# Minibinder design against a Natrialbaceae phospholipase D-like domain

The target was a phospholipase D-like domain-containing protein from Natrialbaceae, possibly one domain of it: MARTFSIHSDHIASFLGTAFLNADRVVIVSPWVSDITVQFPETDQLSHRELQLSEAVRSFDVDVWFIVDPEQDDHNRLRRSALLPRVSDVAHIRAVENLHAKAIVTDQVLYQGSANVTYRGLNVNIELCDIRENEHGSAKDFLEERLQIQF

The starting design was an 87-residue helical minibinder: MEELKEEIDKVFEEAEELLKSFAEEAKDNPSSLKSYKLIMKIILGFFFSSLLAAFKPFGLEDEVLKEYKKLQKKLDEYFEKVAKENQ

Predicted starting complex, target first:
């Protein structure tokens, strides 16, 4: 049985940074998303350790997917995400009805928990957050088998 | 201050022991080796961010970064060693 590690919600920022540096695909499952600061545990220069999520999506050769609540991708709603228009030309965006799950999934590792990928989810709310091996073997299989989301 | 630099050294020595222990655990699950390495990178990233915040008021960011670079190199070395032993 693979180990699960409890993390603090602000550690999601560096989970994403490590995922962008090491994974071929990053699937962000979060009903609500915002242009949060991603932290990179890079060793060469302190000044290059942070990018906004919109910048990170553009900066790495990574297949990025956002799976979100329909209101986040609805240009006619006041609650639409400011992030998604900034990345729609380089990332895949999919609206899923009745989405409440929160996960960041790669083929090797995943985050799952209560926190959305938003400023409040990372920095304000009291959340439960775990990281673990992706025992499904791929992001696709995790989405289809665990979440019943056709990928 | 030398006392704070010694504290940084001690904290990173403890982190290295955790890394060795986790790499040894990966021997029991050789098909998970890549995932275990990535999880350890993630956990060490949290550790580094926390240490930067703790030592930033004392002007010791560069000392923390120096030790972190050494630890990342050791991570690669320990997991490569485990990978070779599983062949």
């Amino acid at each position: 049985m693979a180990r699960t590690f409890s993390i603090h919600s602000d550690h999601i920022a560096s989970f994403l940074g490590t995922a962008f540096l090491n994974a071929d695909r990053v699937v962000i499952v979060s009903p609500w998303v915002s242009d949060i600061t991603v932290q990179f545990p890079e060793t060469d220069q302190l000044s290059h350790r942070e990018l906004q999520l919109s910048e990170a999506v553009r900066s790495f050769d990574v297949d990025v997917w956002f799976i979100v609540d329909p209101e986040q991708d609805d240009h006619n709603r006041l609650r639409r995400s400011a992030l998604l228009p900034r990345v729609s030309d380089v990332a895949h965006i999919r609206a899923v009805e009745n989405l409440h799950a929160k996960a960041i999934v790669t083929d090797q590792v995943l985050y799952q928990g209560s926190a959305n990928v938003t400023y409040r989810g990372l920095n304000v709310n009291i959340e439960l957050c775990d990281i673990r091996e992706n025992e499904h073997g791929s992001a696709k299989d995790f989405l289809e088998e665990r979440l019943q989301i056709q990928f | 201050m030398e006392e704070l630099k010694e504290e940084i050294d001690k904290v990173f020595e403890e982190a290295e022991e955790l890394l060795k222990s986790f790499a040894e655990e990966a021997k029991d699950n050789p098909s998970s080796l890549k995932s275990y390495k990535l999880i350890m990178k993630i956990i060490l990233g949290f550790f580094f961010s926390s240490l930067l915040a703790a030592f930033k008021p004392f002007g010791l960011e560069d000392e923390v970064l120096k030790e972190y670079k050494k630890l990342q190199k050791k991570l690669d070395e320990y997991f490569e060693k485990v990978a070779k032993e599983n062949q």

## The site

The binder's helix 2 lay across a largely hydrophobic patch formed by target F5, I7, F15, T18, V109 and I131, with polar H11, S14, N22, Q108 and E133 around it. Binder helix 1 reached target R3 and F5, while helix 3 met the target loop carrying P41, D44 and L46.

All structures and binding effects described here were predicted by computation, not measured. Each step altered the baseline, the best design up to that point, and was compared with it. Substitutions always refer to the binder.

## Helix 2 and the helix 3 flank

Step 1 combined K41A and I43R, which were expected to hurt binding severely. In helix 2, K41 had hydrogen-bonded to target N22 and I43 had rested on target F5. The variant could not be placed reliably on the target. Losing the hydrogen bond or forcing a charge into hydrophobic surroundings could each have been responsible.

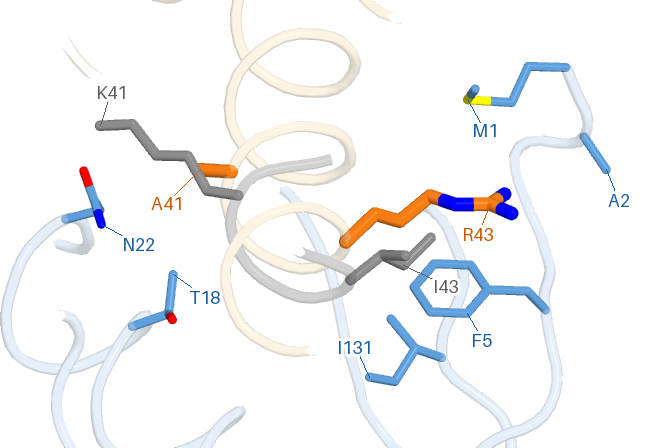
I43R and K41A near target F5, T18 and N22, with old side chains gray, new ones orange and target residues blue. Dashes in these pictures mark polar contacts in a single prediction; the description keeps to bonds found in a majority of the models.

In step 2, L65M and K69L left predicted affinity about the same. These helix 3 positions gave up contacts with target L46 and D44, respectively, and only grazed target E42. This edge seemed tolerant, but the baseline stayed.

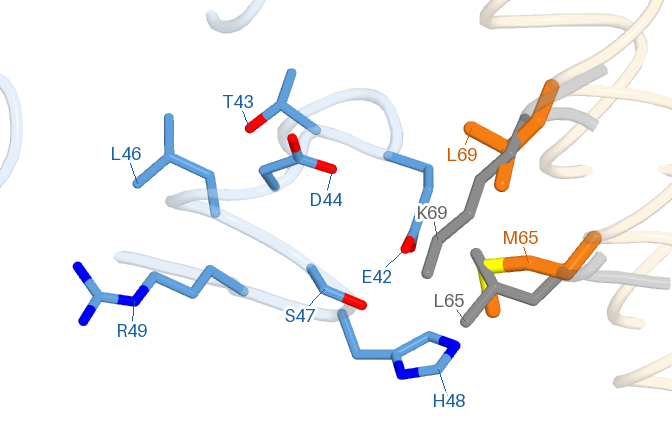
L65M and K69L beside target E42, D44 and L46.

E61P, in step 3, was expected to help and became part of the baseline. In the loop between helices 2 and 3, E61 had only brushed target L46, and proline made no lasting contact. Elsewhere, binder F48 and L65 gained target E42, I42 traded target I131 for V109, and K34 and Y68 lost contacts. Proline restricts the backbone, so it may have acted indirectly by settling the helices.

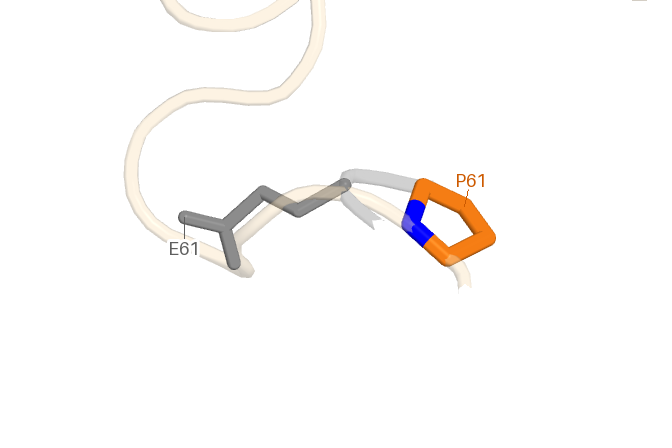
E61P with the old binder laid onto the new pose, and no target residue near enough to draw.

Step 4 paired L38V with L65M and was expected to reduce affinity, so neither was kept. In helix 2, L38 had spanned target N22 and V109, but the shorter valine reached only V109. M65 met target E42 as leucine had. Since L65M had been tolerated in step 2, valine was the likelier cause.

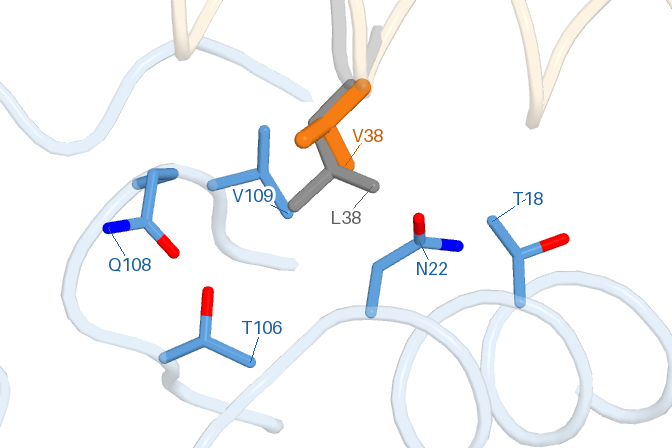
L38V near target N22, Q108 and V109.

## Positions 46 and 49, and helix 3

Step 5 introduced F46I and S49H in helix 2. The pair was expected to enhance affinity and was carried forward. F46 had touched target I7, H11, S14 and I131, whereas isoleucine kept only H11. S49 had scarcely reached the target, but histidine lay against target Q39 and F40 and hydrogen-bonded to the F40 backbone. Binder Y36 also gained a bond to the target M1 backbone. Histidine's longer reach and polar ring offered a plausible explanation, though neither substitution was tried alone.

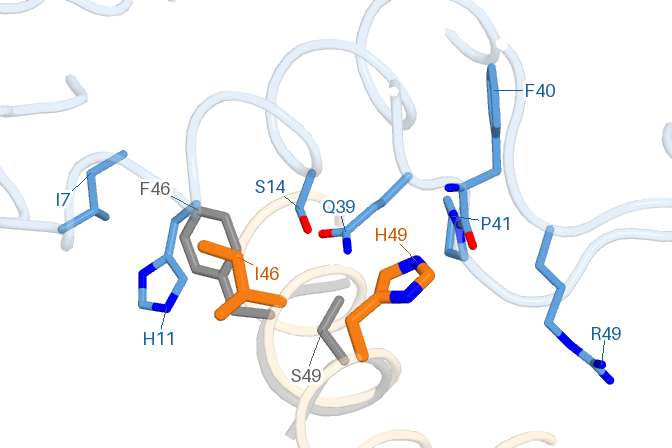
F46I and S49H among target H11, S14, Q39 and F40.

No real change in binding was expected from Q72Y in step 6, and it was set aside. In helix 3, Q72 had hydrogen-bonded to the target E42 backbone. Tyrosine leaned on target P41 and T43 instead, while binder K69 lost its salt bridge to E42. The new packing may have offset the lost polar contacts.

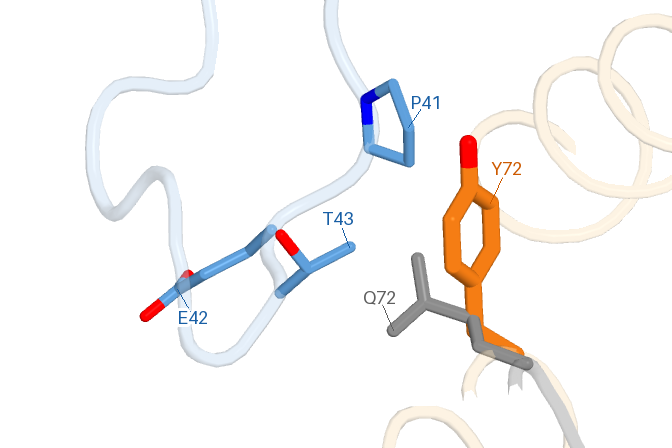
Q72Y beside target P41, E42 and T43.

Step 7, K81E, was likewise predicted to be neutral and was not kept. Neither residue at this helix 3 position held a contact with the target, which probably explained why reversing the charge mattered so little.

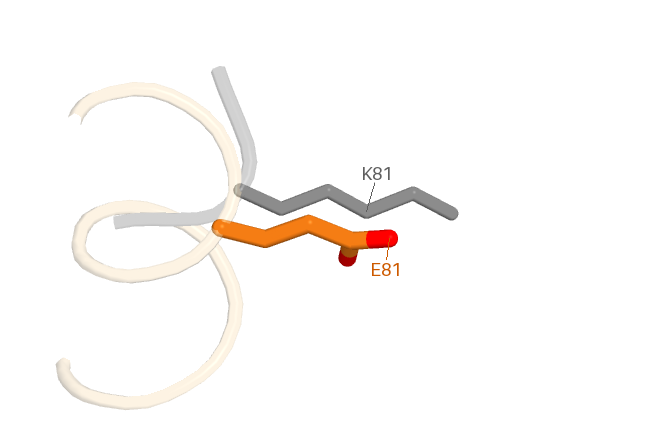
K81E, with no target residue close enough to show.

## Along the face of helix 2

L38Y and K41R together, in step 8, were expected to hurt badly. Tyrosine added target T18 and Q108 to leucine's contacts, arginine preserved the hydrogen bond to target N22, and binder S35 lost its packing against Q108. The larger side chains may have crowded the N22 region, so extra contacts did not imply a better fit.

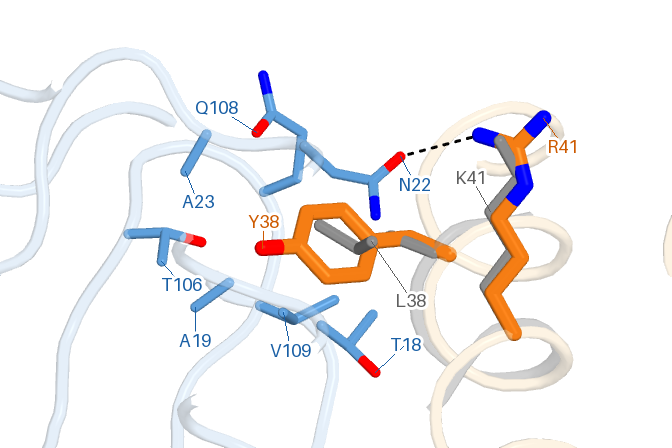
L38Y and K41R around target T18, N22, Q108 and V109.

Step 9 made L52N, with little expected effect, and the baseline stood. Leucine had only skimmed target R49, and the smaller, polar asparagine made no consistent contact. There was apparently little to lose.

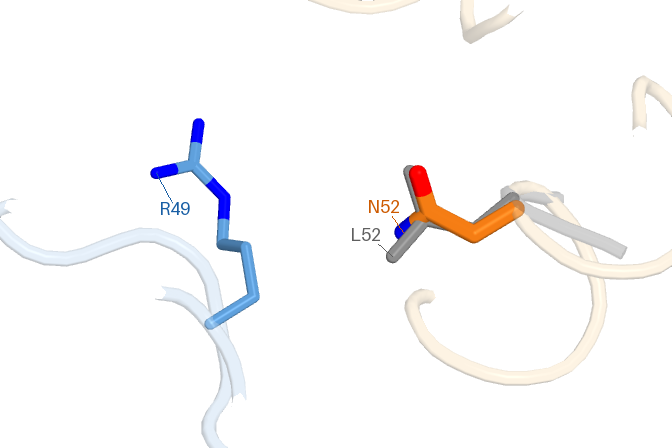
L52N near target R49.

Predicted affinity also held level with L38I and L52F in step 10, and neither was adopted. Isoleucine retained target N22 and V109 and added Q108, while phenylalanine remained at the fringe of target R49. Unlike valine, isoleucine seemed long enough to stand in for leucine.

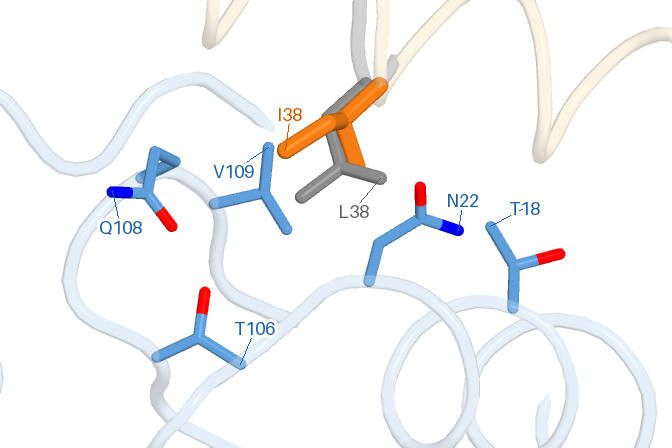
L38I near target N22, Q108 and V109.

Step 11 brought I42V and F48P, and a large loss of affinity was expected. Valine kept isoleucine's contacts with target F15, T18 and I131. Proline lost those of F48 with target P41, E42 and R49, and binder L65 and Y68 also left E42. Proline disrupts a helix's backbone hydrogen bonds, making it the stronger suspect, although valine was not cleared.

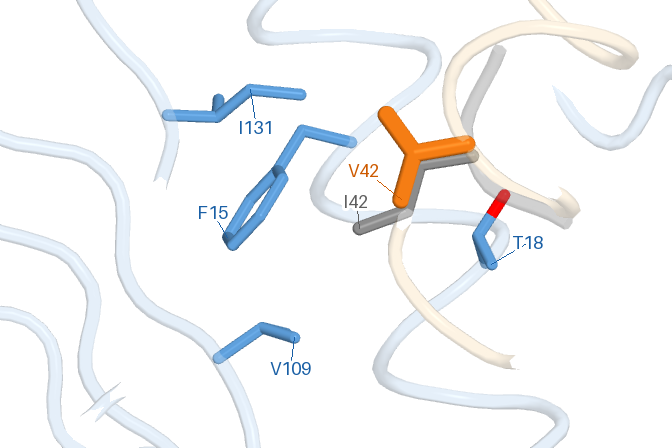
I42V against target F15, T18 and I131.

At the same positions, step 12 tried I42R and F48V, which were expected to hurt greatly. No dependable bound arrangement emerged. Arginine would have brought a long, charged side chain against target F15 and I131, while valine offered much less surface than F48 to the target's P41 loop. Either could have undermined the fit.

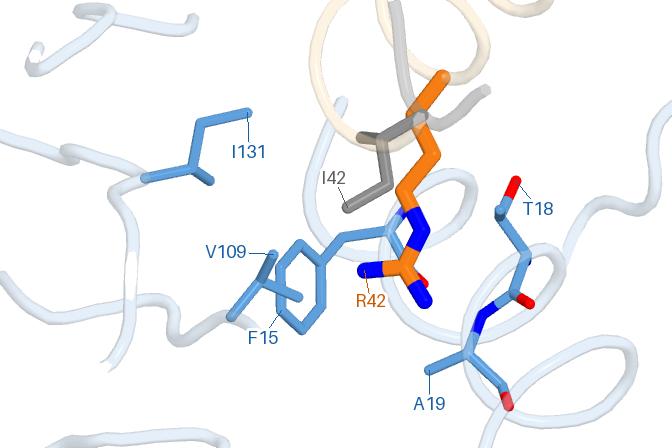
I42R laid onto the earlier design's pose, near target F15, T18 and I131.

Step 13 joined L38Q with G45A. These were expected to help, and both entered the baseline. Glutamine kept target N22 but released V109, and binder S35 exchanged packing against target Q108 for a hydrogen bond. G45 had been only loosely near target S14, T18 and P41, whereas alanine's methyl group sat against P41. Glutamine may have suited the polar rim, and alanine favors a helix more than glycine does, but their contributions were not separated.

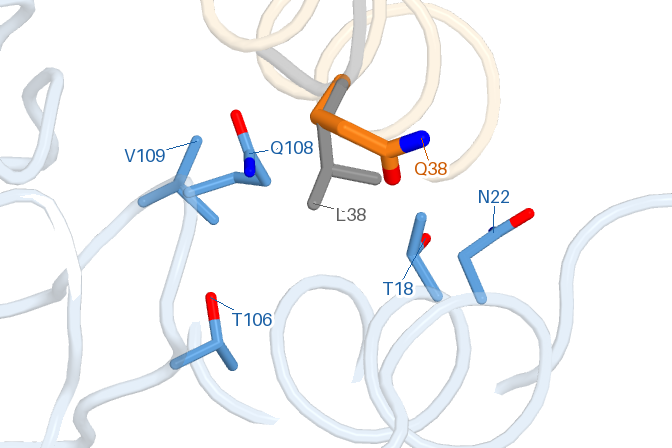
L38Q near target N22, Q108 and V109.

## The hydrophobic patch and its borders

In step 14, I43N and Y68E were expected to reduce affinity sharply. I43 no longer had a stable target contact, while asparagine touched target M1 and F5. In helix 3, Y68 had lain against target E42. Glutamate kept that contact and added target P41, a hydrogen bond to the E42 backbone and a salt bridge to target R49. However, binder F22 lost target F5 and binder I39 lost target R132. Removing hydrophobic side chains may have disturbed the binder's own packing.

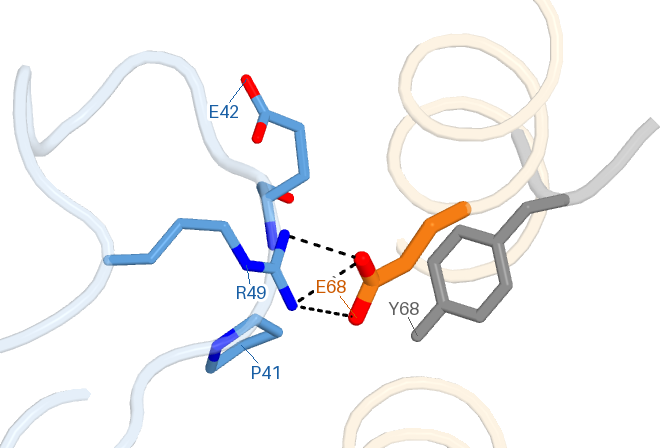
Y68E beside target P41, E42 and R49.

Step 15, I39L with L44I, was expected to hurt. Both lay in helix 2, where position 44 had no regular target contact before or after. L39 kept target F5, V109 and R132 and added I131, but binder Q38 lost target N22, and Y68 and K69 lost packing against target E42. Leucine's different branching may have shifted the helix.

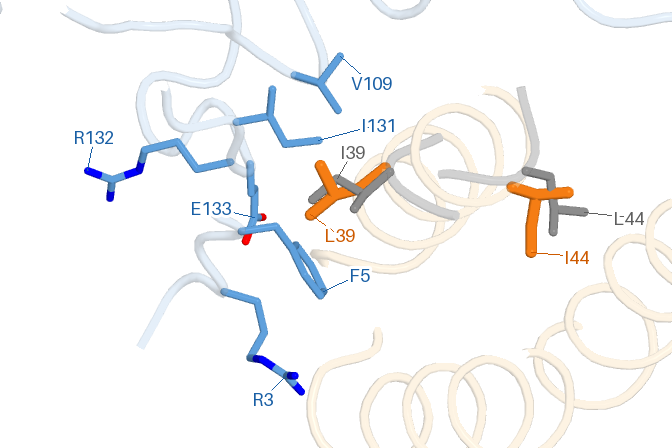
I39L and L44I, with target F5, V109, I131 and R132.

Q38L and S50D, in step 16, were expected to make little difference and were not retained. Leucine regained target V109, and aspartate gave the previously unengaged position 50 a hydrogen bond to target H11. Binder S35 traded a hydrogen bond to target Q108 for packing. Unless D50 masked a loss, this hinted that G45A had mattered more than L38Q in step 13.

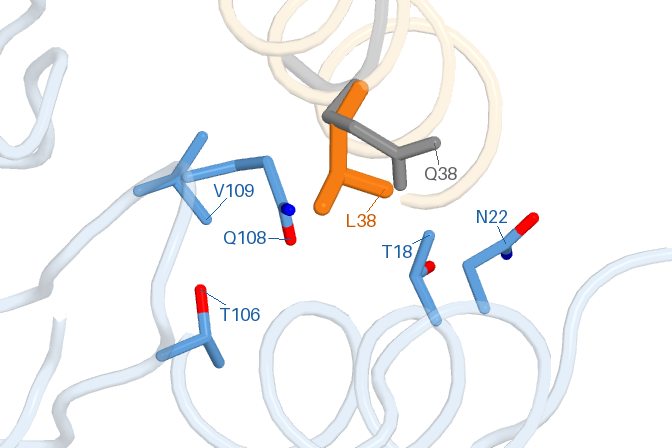
Q38L near target N22, Q108 and V109.

Step 17 coupled I39L with F55L, and weaker binding was expected. L39 gained target I131 but lost F5, while binder Q38 and F48 lost target N22 and R49, respectively. Position 55 stayed off the interface with either side chain, so any effect there was presumably indirect.

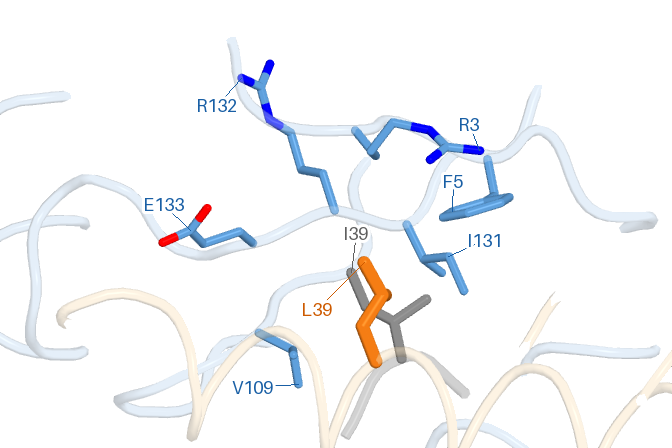
I39L among target F5, V109, I131 and R132.

Combining I39L and Y68E in step 18 was also expected to reduce affinity. L39 again added target I131 and E68 again formed its salt bridge to target R49, but binder F48 lost target E42 and R49. I39L had now accompanied a predicted loss with three different partners, which implicated it without isolating it. The milder decline than in step 14 suggested that I43N had been costly there.

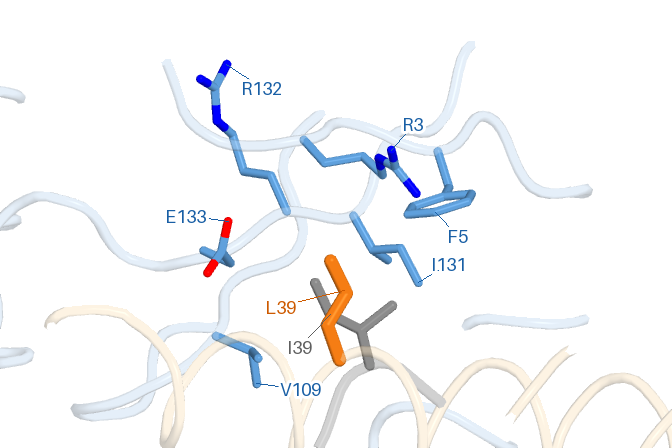
I39L near target R3, F5, V109 and I131.

Step 19 tested I46Y alone, and it was expected to hurt. Tyrosine kept isoleucine's contact with target H11 and both touched and hydrogen-bonded to target D10. The added contacts did not explain the decline. Taken with step 5, it suggested that a large aromatic ring suited this spot less well than isoleucine.

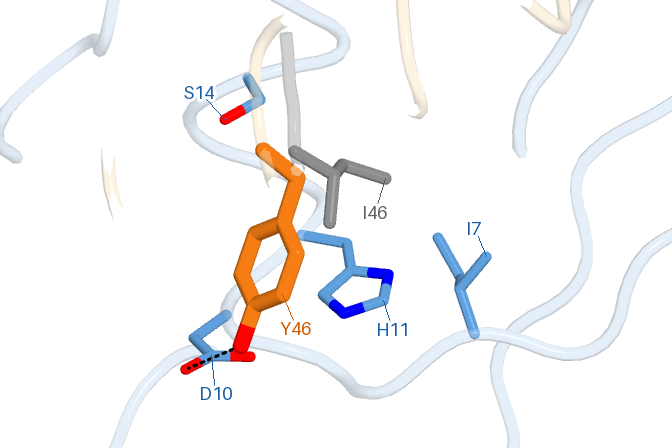
I46Y near target D10, H11 and S14.

## What the target wants

The best design came from step 13 and carried L38Q, G45A, F46I, S49H and E61P. Its modelled interface was confident, and it was expected to bind far better than the start: MEELKEEIDKVFEEAEELLKSFAEEAKDNPSSLKSYKQIMKIILAIFFHSLLAAFKPFGLPDEVLKEYKKLQKKLDEYFEKVAKENQ

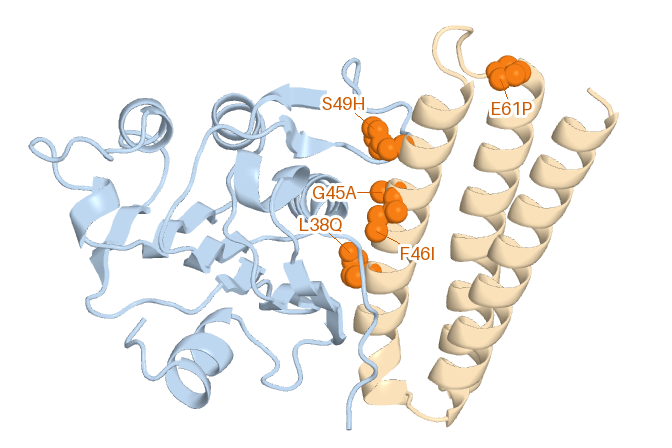
The whole final complex, with the target pale blue, the binder pale orange and side chains that differ from the start as orange spheres.

The predictions favored a hydrophobic center on binder helix 2, with isoleucine at 39 against target F5 and V109, and at 42 against target F15, T18 and I131. Further along, the preferred combination was a small A45 at target P41, an aliphatic I46 at target H11, an aromatic F48 at target E42 and R49, and H49 bonded to the target F40 backbone. Position 38 accepted medium-sized glutamine, leucine or isoleucine beside target N22, and proline was favored in the loop at 61.

Around that center, binder F22 covered target F5, E25 paired with target R3, and S32 and S35 hydrogen-bonded to target E133 and Q108, though none was varied. Binder K69 and Q72 made polar contacts with target E42 but tolerated replacement, as did positions 52 and 81.

Mostly on evidence from paired substitutions, the predictions argued against charged or polar residues at binder 42 and 43, leucine at 39, valine or tyrosine at 38, changes to K41, proline or valine at 48 and glutamate at 68. Tyrosine at 46 was disfavored on its own. Overall, they favored side chains of fitting size and shape over those that simply added contacts.